# Tuning a nanobody against the hydrolase TatD

Target, hydrolase TatD from a Parcubacteria group bacterium: MRGVIHCFTGNIEQAREYLDLGLYLGFNGIIFKNIQGINWQEIILKAPLDRILIETDSPYLTPPMAGVARNEPIFVKYVAQEIAKIKKLSYEEVTVQTTKNAQVLFNI

Starting nanobody (VHH): QVQLQESGGGLVQPGGSLRLSCAASGDGFSKYSVGWYRQAPGHQRELVAVKLTNGDTSYTESVKGRFTISRDNARKMVYLQMNSLKPEDTAVYYCNAFDTRISGSSGWGDDYWGQGTQVTVSS

The site combines helical target residues, including R16, L19, E42, L45 and K46, with loop residues such as A47 and K88. The starting binder surrounds target K46 with framework Y37 and CDR3 residues N96, F98, W108 and D111, while CDR2 residues L52 and D56 rest against target K88. Numbering runs sequentially along each chain, and every swap is in the binder. All structures and binding outcomes here are predictions, with no measurements behind them.

Each design is compared with the reference, the best design so far.

## Design 1: G109S

Binder G109, in CDR3, makes no lasting target contact. For G109S, the model expects binding to fall. No reliable pose emerges; perhaps the loop needs glycine's backbone freedom.

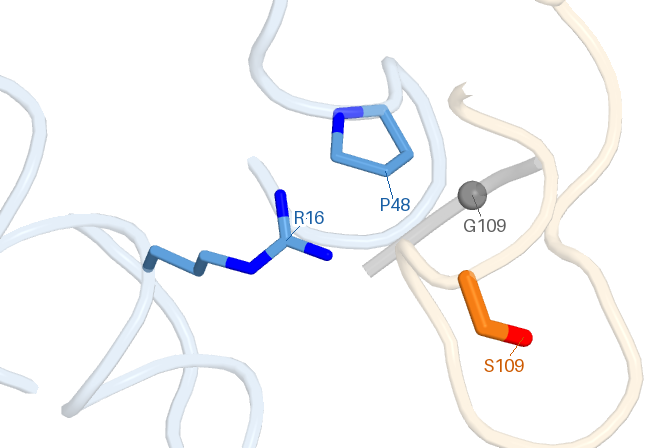
G109S overlaid on the reference pose near target R16 and P48, with the old side chain gray, the new one orange and target residues blue. The close-ups each come from a single predicted structure, whose polar contacts are dashed; a bond that most other predictions lack is treated as absent in the text.

## Design 2: S30D + T100V + W108F + D110P

Binder W108 lies against target I12, A15, R16, L19, K46 and A47. Binder T100 grazes target L45, while S30 (CDR1) and D110 (CDR3) have no steady partners. These swaps may make the binder less potent than the reference, the model suggests. Its placement is uncertain, and no single swap can be blamed.

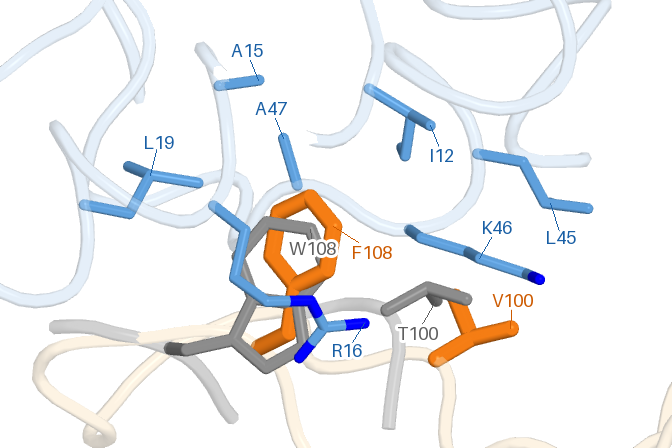
W108F and T100V, with target residues including R16, L19, L45 and K46.

## Design 3: D111Y

Binder D111 forms salt bridges with target R16 and K46. Should the binder carry D111Y, its predicted affinity falls sharply. No convincing complex forms, probably because neutral, bulky tyrosine cannot replace a carboxylate between two positive side chains.

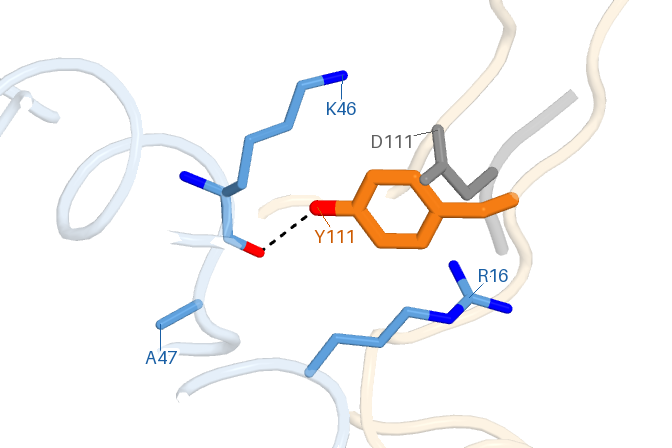
D111Y beside target R16, K46 and A47.

## Design 4: S58N + F98L + S103V + W108F

Binder F98 presses against target L45 and K46, alongside the broad patch under binder W108. In CDR3, S103 brushes target D50; in CDR2, S58 has no regular contact. The takeaway: predicted binding deteriorates badly. There is no dependable pose, though shrinking two aromatic side chains could loosen the packing.

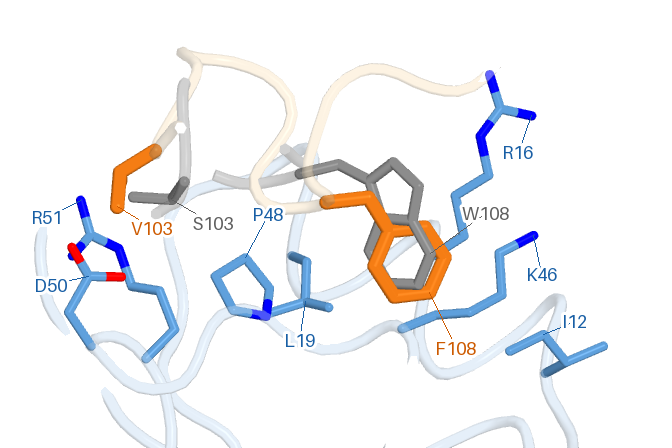
W108F and S103V, with target residues including R16, L19, K46 and D50.

## Design 5: S106N

Binder S106, in CDR3, only skims target L19 and D20. Should S106N be adopted, the target is expected to be held more tightly. The asparagine settles against target D20, and their backbones hydrogen-bond. Since that bond uses main-chain atoms, the side chain may help by favoring a suitable loop shape. This becomes the reference.

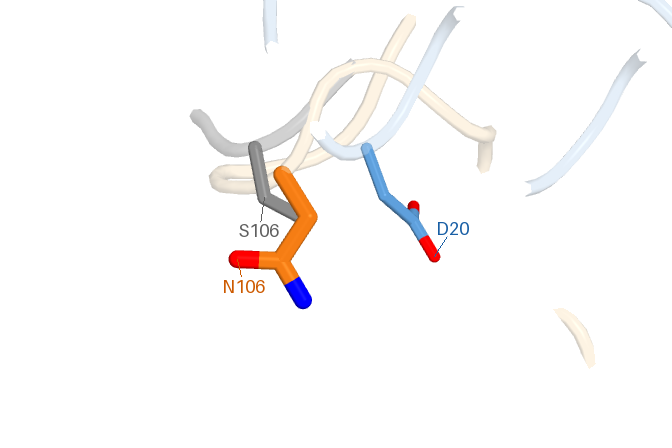
S106N next to target D20.

## Design 6: F98L + T100V + W108F + D110P

Binder F98 and W108 pack as before, and D110 still lacks a partner. Binder T100 now leans on target L45 and hydrogen-bonds through its backbone to target L49 and K87. For this set, the model expects binding to fall steeply. The pose is unresolved; reduced packing or a proline-constrained backbone could contribute.

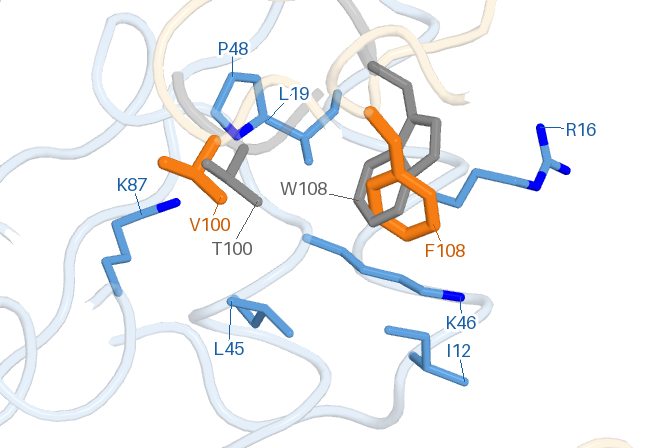
W108F and T100V, with target residues including R16, L45, K46 and K87.

## Design 7: F98L + I102S

Binder F98 covers target L45 and K46, and CDR3's I102 lightly touches target P48 and D50. The pair may leave the binder far less potent than the reference, by prediction. No trustworthy pose results. F98L recurs in several large losses, which makes the missing ring a suspect, although that swap is not isolated.

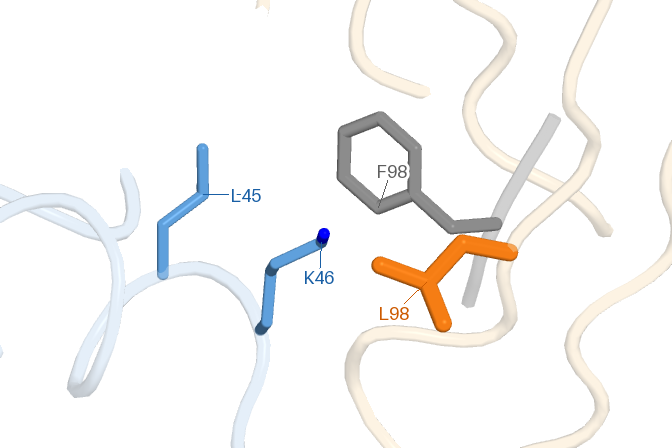
F98L by target L45 and K46.

## Design 8: L52I + R101I + N106S + G107L

CDR3's R101 makes backbone hydrogen bonds with target L49 and D50, contacts L89 and forms a salt bridge with E93. Binder L52 meets target K88, binder N106 bonds to target D20, and binder G107 grazes target L19, P48 and R51. With these swaps, computed affinity drops a long way.

The pose shifts. Binder I52 still meets target K88, but binder I101 has no steady contact, and S106 and L107 touch only lightly. Framework Q44 and R45 pick up target G37, N39 and E42, apparently too little to offset the lost CDR3 interactions.

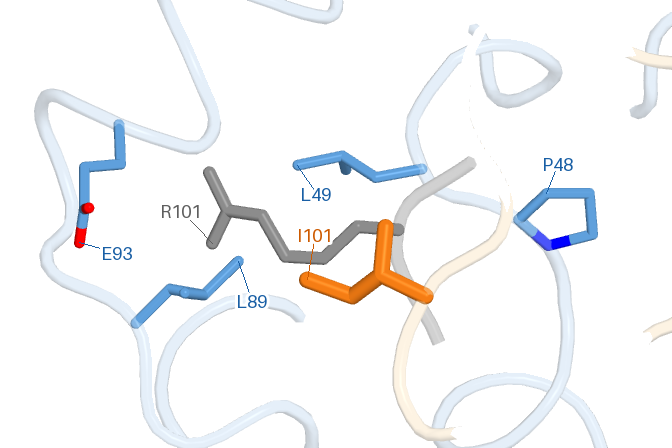
R101I with target P48, L49, L89 and E93.

## Design 9: N54T + W108H

CDR2's N54 just reaches target K88, while binder W108 spans the patch around target R16, L19 and K46. Here's the takeaway: modelled binding improves.

Binder H108 covers less surface, lying against target R16, L19 and D20, but hydrogen-bonds to R16 and D20. A small polar ring plausibly suits these charged neighbors. Binder T100 also gains hydrogen bonds to target K87 and the L45 backbone. Binder T54 stays marginal, though its contribution cannot be separated. Both swaps carry forward.

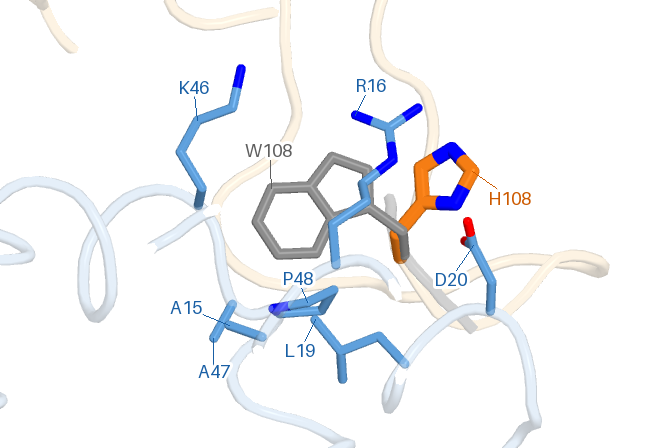
W108H among target residues including R16, L19, D20 and K46.

## Design 10: T54W + F98Y + S103K + G109V

Binder S103 now nestles against target P48 and R51 and hydrogen-bonds to D50 and R51. Binder F98 keeps its packing, while T54 and G109 brush target K88 and P48, respectively. Should these swaps be adopted, the predicted hold is far weaker. The binder finds no clear placement. Every swap adds bulk, so crowding is plausible.

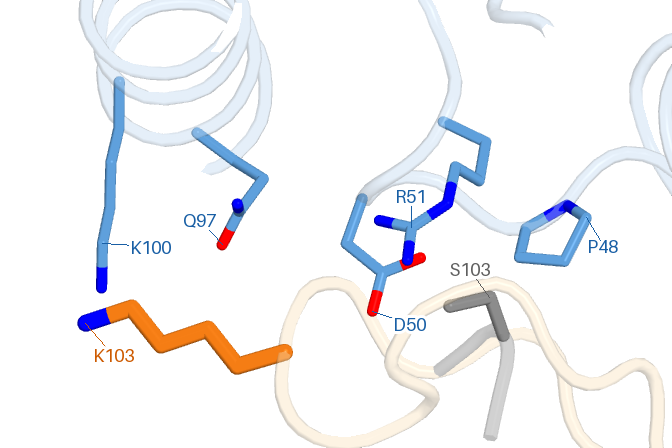
S103K overlaid on the reference pose, near target P48, D50 and R51.

## Design 11: D56Q + I102V + S103Y + G107W

Binder D56 rests on target K88, binder S103 bonds to target D50 and R51, and binder I102 and G107 make glancing contacts around target P48. The model expects a large fall in binding. No credible pose appears; the big aromatics may not fit so close to the target.

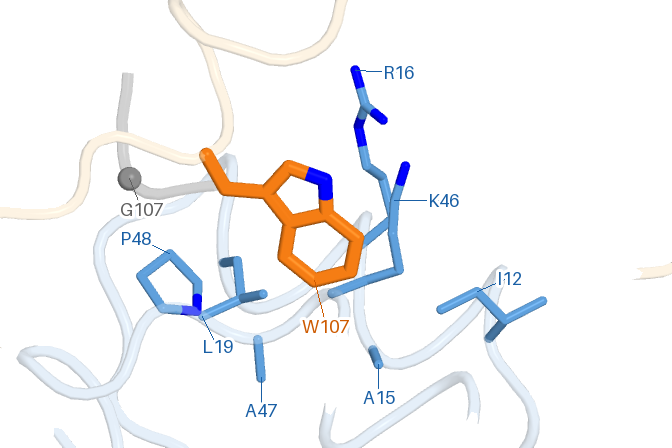
G107W overlaid on the reference pose, near target R16, L19, K46 and P48.

## Design 12: D99T

Binder D99, in CDR3, has no persistent target contact. D99T is predicted to render the binder much less potent than the reference. The threonine grazes target K46, and binder S103 loses its hydrogen bond to target R51, while binder Y37 and D111 gain contacts. These modest changes do not explain so large a loss.

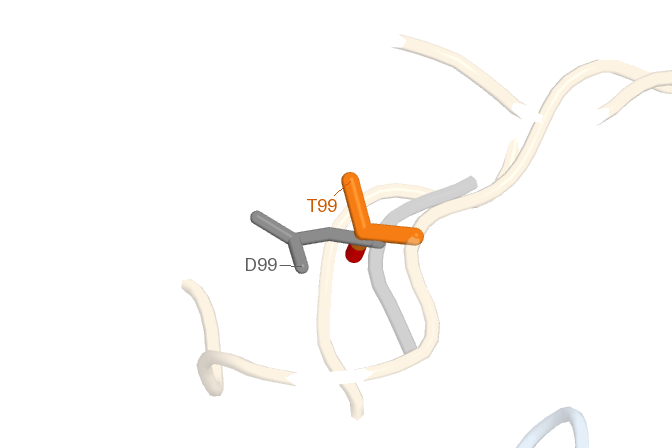
D99T, with no target residue close enough to draw.

## Design 13: F98N + T100S + R101M + I102R

This CDR3 stretch supplies F98's packing, T100's hydrogen bonds to target L45, L49 and K87, R101's salt bridge to target E93, and I102's light touch on target P48 and D50. Should the binder carry these swaps, its expected affinity plunges. No pose is well supported, possibly because several neighboring interactions are disturbed together.

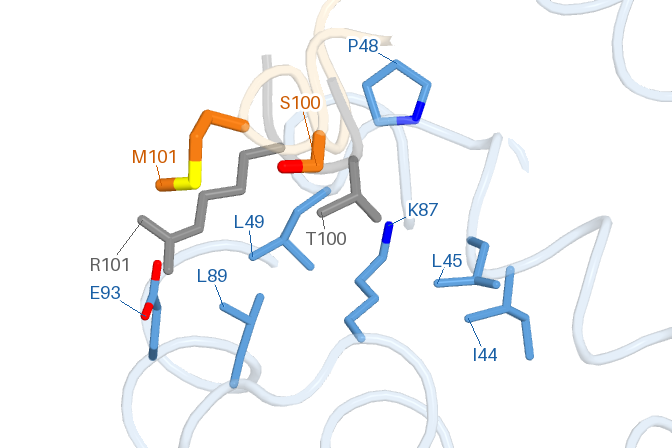
T100S and R101M overlaid on the reference pose, near target L45, L49, K87 and E93.

## Design 14: S33N + D99T + I102P + N106K

Binder S33 (CDR1) and D99 have no steady partners. Binder I102 skims target P48 and D50, and binder N106 now only brushes target L19 and D20. The takeaway: predicted binding improves.

The pose shifts, with binder P102 seated on target P48 and binder T100 on target K46. Framework Q44 and R45 gain hydrogen bonds to target G37 and N39, while binder Y37 and T100 lose some. Binder T99 and K106 touch only faintly, and N33 has no steady contact. Proline may stiffen CDR3 in a useful shape, but no swap earns sole credit. D99T is harmful alone, so context may matter. The whole set carries forward.

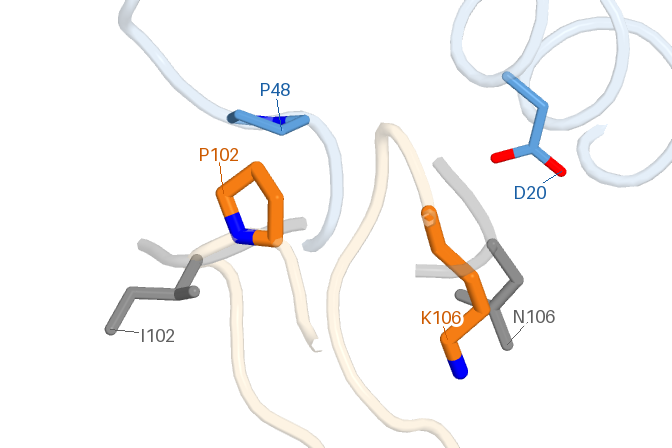
I102P and N106K near target D20 and P48, with the old binder overlaid on the new pose.

## Design 15: T57Y + K106L + G107A + D111G

Binder D111 pairs with target R16 and K46, despite sitting near the like-charged E42. Binder G107's backbone bonds to target D20, while binder T57 (CDR2) and K106 graze target K88 and D20, respectively. With these swaps, the target should be held far more weakly in the model. The pose is uncertain, but losing the salt bridges is a likely cause, consistent with D111Y.

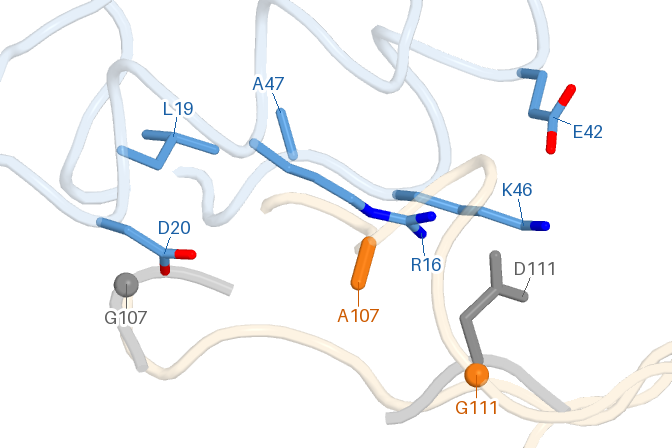
D111G and G107A overlaid on the reference pose, near target R16, D20, E42 and K46.

## Design 16: F98P

Binder F98 still lies across target L45 and K46. For F98P, the model expects binding to fall heavily. No reliable complex emerges. Proline removes both the aromatic ring and a backbone NH, so packing and loop shape may both suffer.

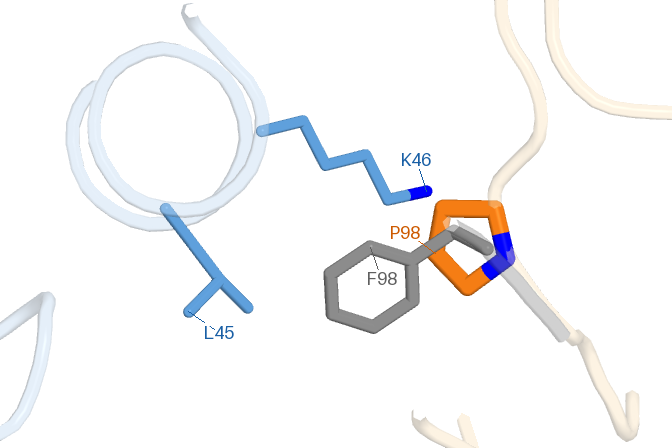
F98P overlaid on the reference pose, beside target L45 and K46.

## What this target wants

The best is design 14, predicted to bind far better than the start. It carries S33N + N54T + D99T + I102P + S106K + W108H.

Final sequence: QVQLQESGGGLVQPGGSLRLSCAASGDGFSKYNVGWYRQAPGHQRELVAVKLTTGDTSYTESVKGRFTISRDNARKMVYLQMNSLKPEDTAVYYCNAFTTRPSGSKGHGDDYWGQGTQVTVSS

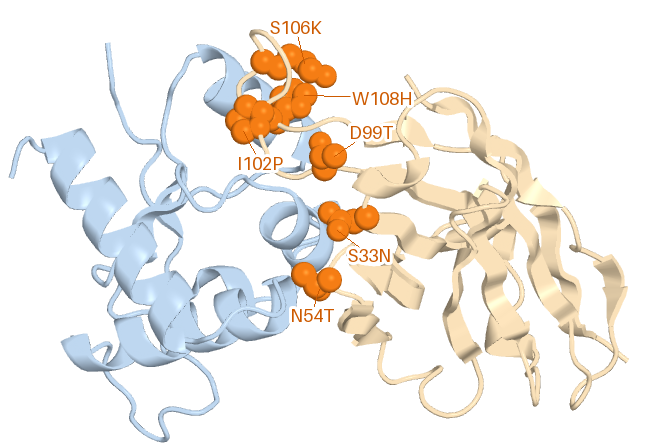
The final complex, with the target pale blue, the binder pale orange and side chains that differ from the start as orange spheres.

The predictions favor a CDR3 built around target K46. The firmest preferences are aspartate at binder 111, bridging target R16 and K46, and phenylalanine at binder 98, covering target L45 and K46. Every design replacing either fares far worse. Binder N96 and T100 add further contacts to that lysine.

With less certainty, because the swaps come in groups, they favor a polar ring at binder 108 facing target R16 and D20, and proline at binder 102 against target P48. Around this core, framework Y37, Q44 and R45 engage target G37, N39 and E42, and CDR2's L52 and D56 contact target K88.

The predictions argue against replacing binder G109 or changing D99 to threonine alone and, more tentatively, against adding bulk at binder 103 and 107 or removing R101. Even a CDR3 residue with no steady target contact can matter.